# Antibody variants against the fibronectin type-III domain of Cellulomonas fimi exoglucanase A

Target domain: VPTGLTAGTTTATSVPLSWTASTDNVAVTGYDVYRGTTLVGTTAATSYTVTGLTPATAYSFTVRAKDAAGNVSAASAAAAATTQSG

Starting antibody Fv: VH: QVQLVQSGAEVKKPGASVKVSCKAFGYTFLNFSIHWVRQAPGQGLEWVGWIHSYTGVTNYAQKFQGRVTMTRDTSISTAYMELSRLRSDDTAVYYCARESVNNDGLAIWGQGTMVTVSS VL: DIQMTQSPSSVSASVGDRVTIACRASESVLAVLNWYQQRPGKAPQLLIYAASNLESGVPSRFSGSGSGTDFTLTINSLQPEDFATYYCQQSLTLLLTFGGGTKLEIK

Computed backbone of the complex, before any changes:
């Protein structure tokens, strides 16, 4: 389970996210990034900038780790952020 | 046109199971989760759970853990909710819903499926 | 689970009135709160997202405010079609919860 999910400085349409790598017994190959229940990105890194968002809008994000076999971890704790006004 | 079309009304006896379907039209089914929300006659909305159409990941409200199973068939863009060990207080309209493309609200709703549980 | 409490449970008002509806969360949901309108016999419709943003096509007489635990839906200049039940709902967690609803009756 990824930990330490935080949102950095937003723009009107983006939210940069970062987290601490998951360290389970199966090697993590990547992370799935969710806005609410919508999958918005996949990355091998421990950061991801969500784009295409609506200005002045609060969002909730979570991250799940995945391995080479396709197993997906439980979701991280949520991080919330509000995009800037346009 | 984006829409969700649900299976027809069901009448069940206590102890039985019911499986409601929700077929998606007009959008890429795999991109979104399908939520299930129920409403007993004269009562408020109660969230049951969601399933992500691509990953199959589910989350259920604690009240329904152990009695609800959500599945989907990606080849026909259809989500399912099965509720087992039915009792009379499971009588409700069951809605499927999809979240908005640009916010976390549930913007698209099916027409609802009435499930009646009576002895 | 985060419990959502709405008040009042019902309200009676006249066309043209200003009506406010409150929603309280058992713990902070920040601003990740939605409002729905449900007309009798119909599926719910998304009205406001992220506490204060109007969904496309929603009349400007509707507004939402609040953050943390306390939220308000306001309808200015009530119209006959606003006779409905209104629900708040938090989306901060992956375990969504709805308020109990507020039934708006027009005299």

The heavy chain meets the target around Arg35, Thr37 and Thr38, while the light chain lies along the stretch from Ala56 to Thr62. Antibody residues are labelled heavy or light and numbered sequentially along each chain; all others belong to the target. Structures and effects on binding are computational predictions, not measurements.

## Variant 1

What does mutating heavy serine 33 to alanine do?

Result: Predicted affinity rises sharply, making this the current lead. Heavy Ser33 hydrogen-bonds to the Thr37 backbone, whereas alanine only grazes that residue. Removing the hydroxyl may let neighbors settle: heavy Asn31 gains a backbone hydrogen bond with Leu39, heavy Phe32 meets Thr38, and heavy Glu99 forms a salt bridge with Arg35. Light Leu30 leaves Ala80.

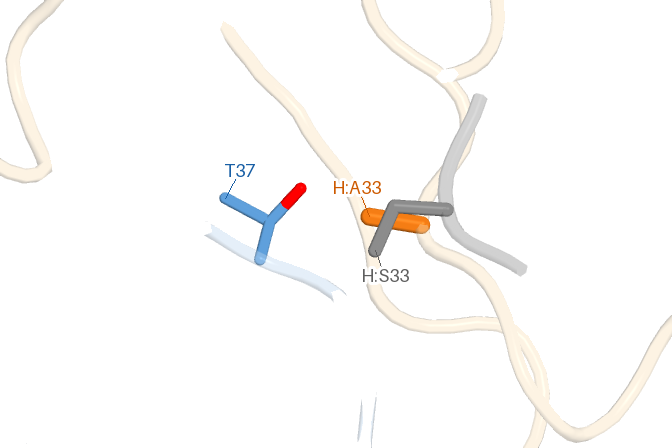
Heavy serine 33 (gray) to alanine (orange), beside target Thr37 (blue). In every panel, a dashed line is a polar contact in that particular model; the text counts only contacts that most of the models share.

## Variant 2

What happens on changing heavy tyrosine 54 to leucine and heavy glutamate 99 to aspartate?

Result: The pair is predicted to bind far more weakly. Heavy Asp99 still hydrogen-bonds to Thr37 and Thr38 but loses the Arg35 salt bridge and the packing against Gly36 and Thr37, probably for lack of reach. Heavy Leu54 only brushes Leu39, where tyrosine rests firmly. Either mutation could be responsible.

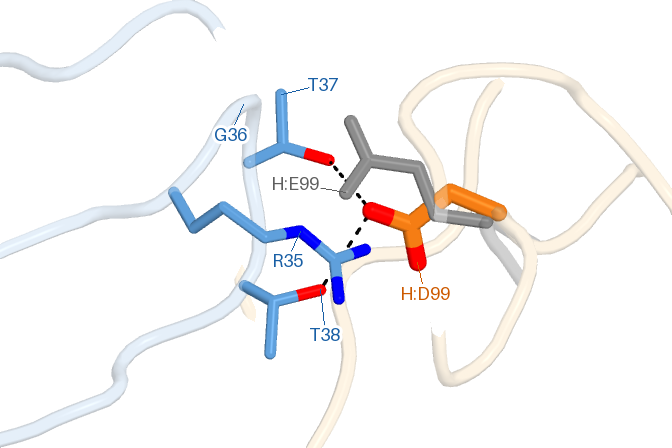
Heavy glutamate 99 to aspartate, with target Arg35, Gly36, Thr37 and Thr38.

## Variant 3

How does heavy valine 101 to glutamate fare?

Result: Predicted binding is about the same, and valine stays. Both residues hydrogen-bond to Arg35 through their backbone, which may explain why the side chain matters little at this CDR-H3 position.

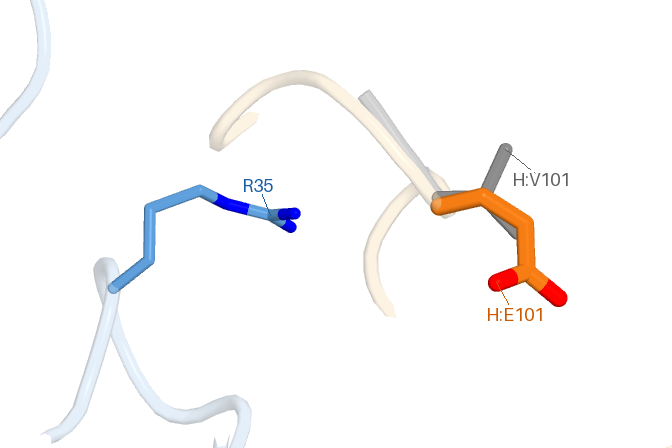
Heavy valine 101 to glutamate, with target Arg35.

## Variant 4

What about heavy asparagine 103 to glutamate?

Result: The predicted loss is large. The backbone bond to Arg35 survives, but the new carboxylate forms no salt bridge with it. Heavy Asn102 loses its bond to Thr54 and light Ala50 leaves Thr57, suggesting that glutamate disturbs its surroundings.

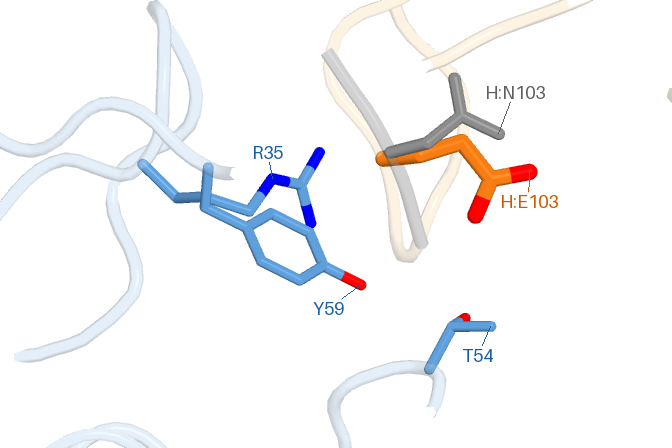
Heavy asparagine 103 to glutamate, with target Arg35, Thr54 and Tyr59.

## Variant 5

In CDR-H2, what is the effect of heavy histidine 52 to tyrosine?

Result: Predicted affinity falls steeply. Tyrosine keeps histidine's contact with Tyr34 and also reaches Leu39, but heavy Asn31 loses its backbone bond to Leu39. The larger ring may push those backbones apart.

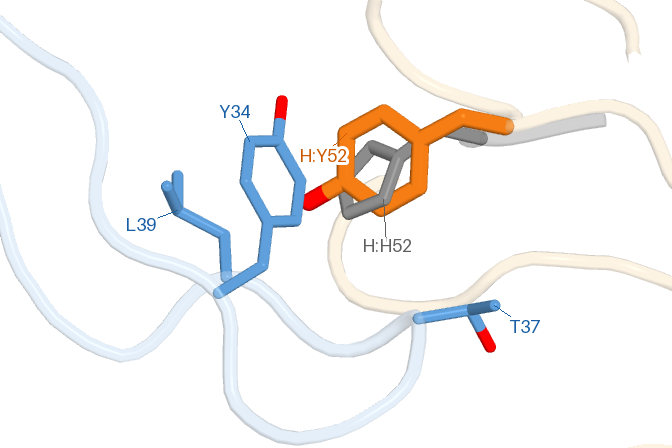
Heavy histidine 52 to tyrosine, with target Tyr34, Thr37 and Leu39.

## Variant 6

How does heavy histidine 52 to valine compare with the current lead?

Result: It underperforms in silico. Valine also lies against Tyr34, and the bond between heavy Asn31 and target Leu39 again disappears. Since a smaller residue loses it too, shape probably matters as well as bulk.

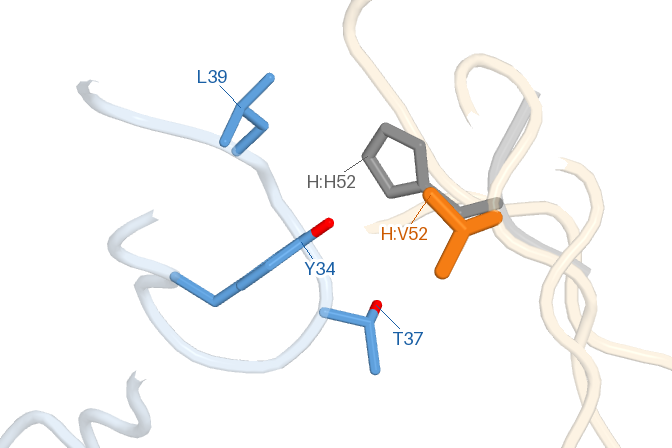
Heavy histidine 52 to valine, with target Tyr34, Thr37 and Leu39.

## Variant 7

In CDR-L3, what follows from light leucine 92 to lysine?

Result: The mutation is predicted to diminish binding. The backbone hydrogen bond to Ser60 persists and light Leu30 regains Ala80, so the contacts do not explain the decline.

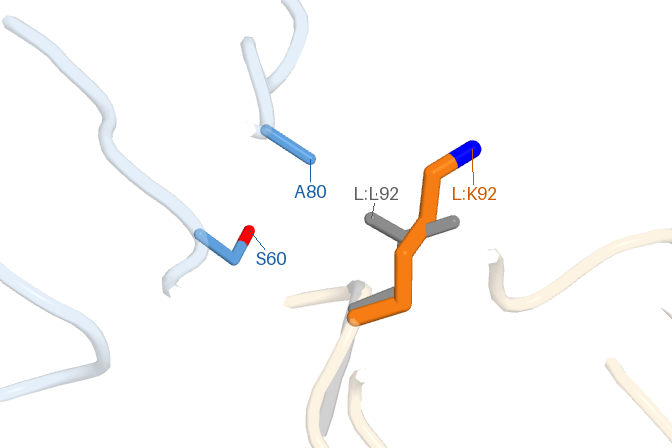
Light leucine 92 to lysine, with target Ser60 and Ala80.

## Variant 8

What does light leucine 94 to lysine do in the same loop?

Result: This variant is predicted to bind much more weakly. Leucine skims Gly36, Thr37, Thr62, Arg64 and Ala75, while lysine holds no lasting contact. A positive charge may be unwelcome near Arg64.

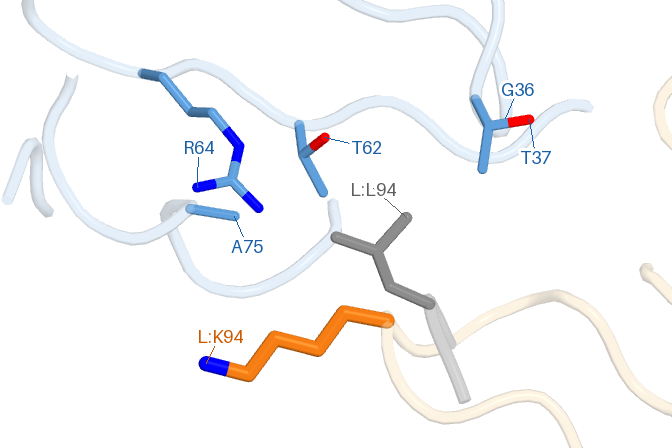
Light leucine 94 to lysine, with target Gly36, Thr37, Thr62, Arg64 and Ala75.

## Variant 9

What comes of pairing light alanine 31 to methionine with light valine 32 to histidine?

Result: A large predicted loss follows. In the current lead, light Ala31 grazes Ala58 and light Val32 sits against it. The variant cannot be placed reliably on the target, so crowding by the larger side chains is only a guess.

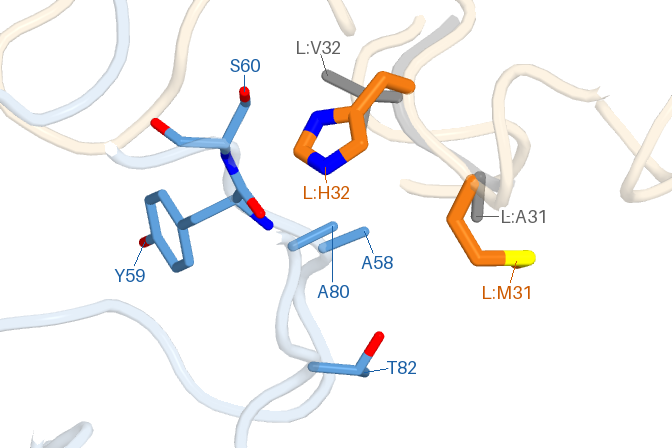
Light alanine 31 to methionine and valine 32 to histidine, overlaid on the current lead's pose near target Ala58, Tyr59 and Ser60.

## Variant 10

How does heavy histidine 52 to leucine fare?

Result: It is predicted to bind more tightly and becomes the current lead. Leucine keeps the Tyr34 contact and adds Thr37 and Arg64, while heavy Ala33 closes against Thr37. Unlike tyrosine and valine, it preserves the bond from heavy Asn31 to Leu39, suggesting that its nonpolar side chain has a suitable length and shape.

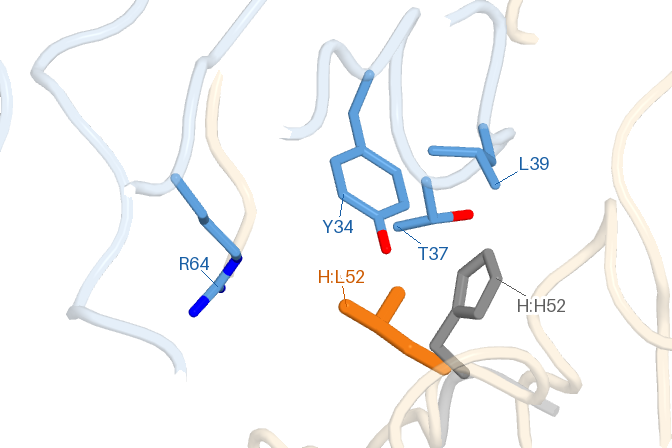
Heavy histidine 52 to leucine, with target Tyr34, Thr37, Leu39 and Arg64.

## Variant 11

What is the effect of heavy asparagine 102 to glutamine?

Result: Predicted affinity holds roughly steady, and the mutation is not kept. Both residues bond to Thr54 and Tyr59 through their backbone, so the longer amide appears to add nothing.

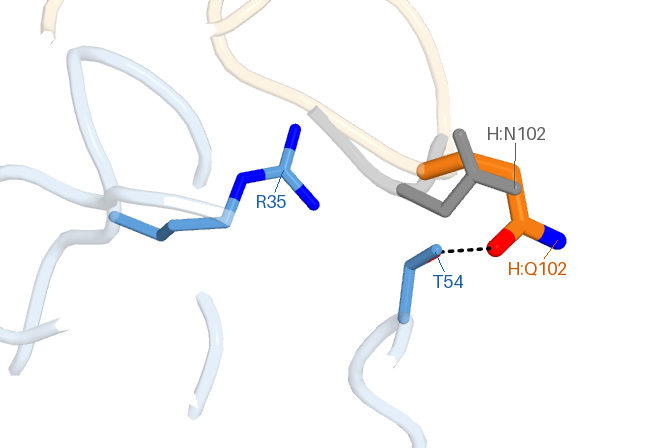
Heavy asparagine 102 to glutamine, with target Arg35 and Thr54.

## Variant 12

What happens on mutating heavy aspartate 104 to proline?

Result: The variant performs about equally in silico, so the current lead stands. Aspartate's salt bridge with Arg35 and hydrogen bond to the Ser60 backbone give way to proline packing against Tyr59. Nearby backbone bonds to Arg35 and Thr54 also go, but new hydrogen bonds from heavy Asn103 to Thr54 and Tyr59 may compensate.

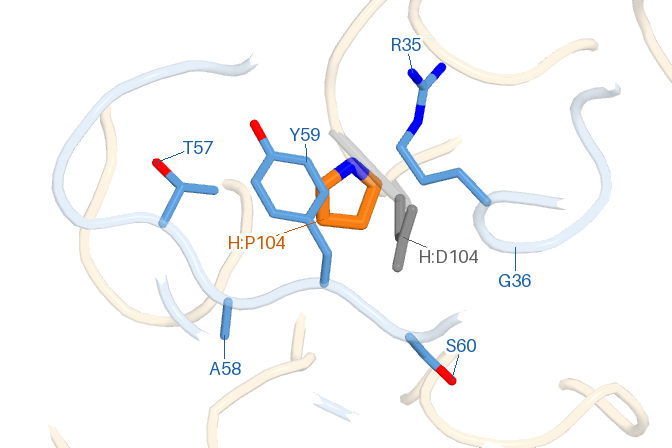
Heavy aspartate 104 to proline, with target Arg35, Tyr59 and Ser60.

## Variant 13

What about heavy aspartate 104 to tryptophan together with light valine 32 to isoleucine?

Result: Predicted affinity falls sharply. Tryptophan, like proline, trades aspartate's polar contacts for packing against Tyr59, and neighboring backbone bonds are lost, this time without replacements. Light Ile32 contacts Tyr59 and Ser60 instead of Ala58. The pair may crowd Tyr59, but their effects cannot be separated.

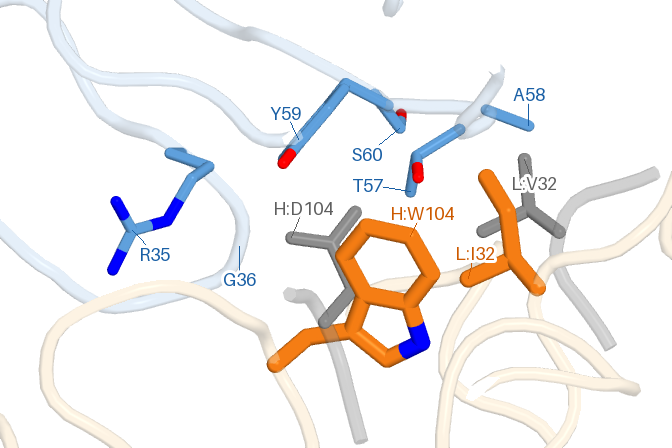
Heavy aspartate 104 to tryptophan and light valine 32 to isoleucine, with target Arg35, Ala58, Tyr59 and Ser60.

## Variant 14

How do heavy alanine 33 to serine and heavy asparagine 103 to glutamate behave together?

Result: They are predicted to diminish binding greatly. In the current lead these positions contact Thr37 and Arg35, respectively, but the variant's placement is too uncertain to compare. The outcome agrees with variants 1 and 4, which disfavor each residue separately.

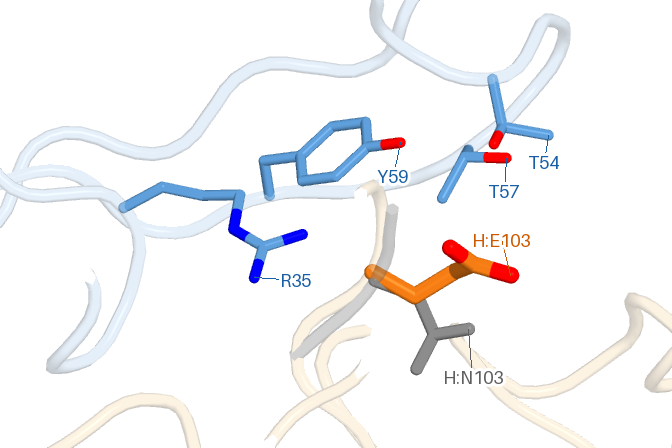
Heavy asparagine 103 to glutamate, with target Arg35, Thr54, Thr57 and Tyr59.

## Variant 15

What follows from light alanine 31 to leucine plus light asparagine 53 to tryptophan?

Result: The pair underperforms in silico. Light Leu31 meets Ala58 more fully than alanine does. Light Trp53 keeps the bond to the Ala56 backbone and packs there, but loses asparagine's hydrogen bond to Thr57. The extra packing may not repay that loss, though neither mutation is tested alone.

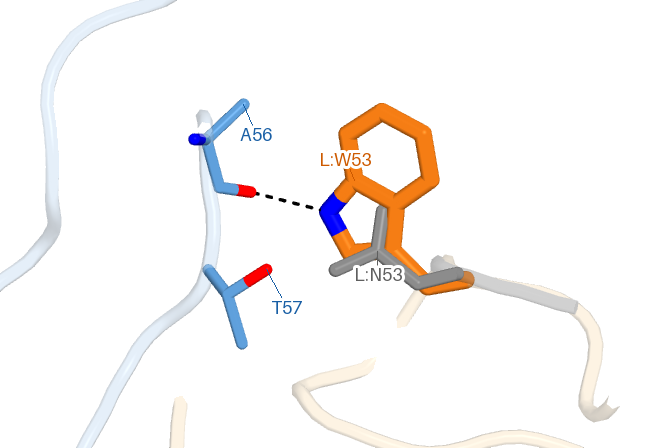
Light asparagine 53 to tryptophan, with target Ala56 and Thr57.

## Variant 16

What comes of heavy asparagine 31 to leucine with light valine 32 to leucine?

Result: This is a predicted gain, and both mutations join the current lead. Heavy Leu31 retains the backbone bond to Leu39 and now packs against it. Light Leu32 extends valine's Ala58 contact to Tyr59 and Ser60. The combined nonpolar contact seems to outweigh lost CDR-H3 backbone bonds to Arg35 and Thr54, although each mutation's share is unknown.

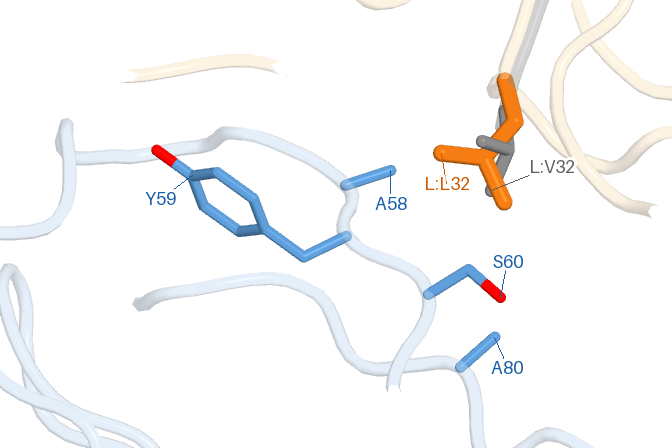
Light valine 32 to leucine, with target Ala58, Tyr59, Ser60 and Ala80.

## Variant 17

What does heavy threonine 55 to valine do?

Result: Predicted binding is essentially unchanged, and threonine stays. These similarly shaped side chains both rest on Val72, so the hydroxyl appears unimportant.

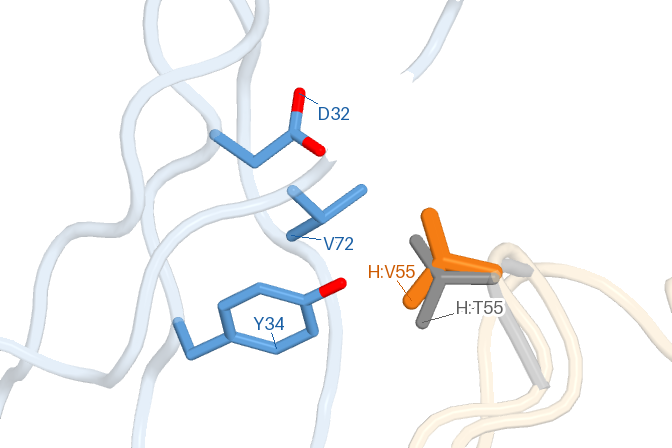
Heavy threonine 55 to valine, with target Asp32, Tyr34 and Val72.

## What the target wants from a binder

Variant 16 is the best overall and is predicted to bind far more tightly than the start. It carries heavy Leu31, heavy Ala33, heavy Leu52 and light Leu32.

Final sequences: VH: QVQLVQSGAEVKKPGASVKVSCKAFGYTFLLFAIHWVRQAPGQGLEWVGWILSYTGVTNYAQKFQGRVTMTRDTSISTAYMELSRLRSDDTAVYYCARESVNNDGLAIWGQGTMVTVSS VL: DIQMTQSPSSVSASVGDRVTIACRASESVLALLNWYQQRPGKAPQLLIYAASNLESGVPSRFSGSGSGTDFTLTINSLQPEDFATYYCQQSLTLLLTFGGGTKLEIK

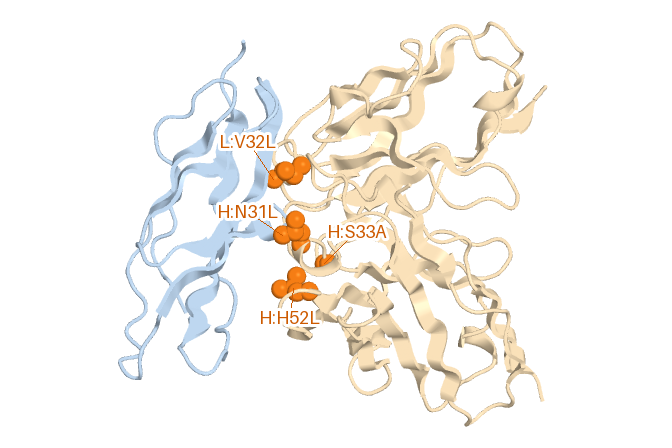
The final complex, with the target pale blue, the antibody pale orange and the mutated side chains as orange spheres.

The predictions favor a polar center surrounded by fitted nonpolar side chains. Heavy Glu99 hydrogen-bonds to Thr37 and Thr38, while heavy His35 and heavy Trp50 also hold Thr37. Around them, the preferred residues are a small alanine at heavy 33 and leucine at heavy 52, against Tyr34. Leucines at heavy 31 and light 32 are favored as a pair, covering Leu39 and Ala58 to Ser60. Heavy positions 55, 101 and 102 tolerate the substitutions tried, and heavy 104 accepts proline.

The predictions disfavor serine at heavy 33, tyrosine or valine at heavy 52, glutamate at heavy 103, and lysine at light 92 or 94. Shortening heavy Glu99 or adding bulky rings near Ala56 to Ser60 also looks risky, though that evidence comes only from paired mutations.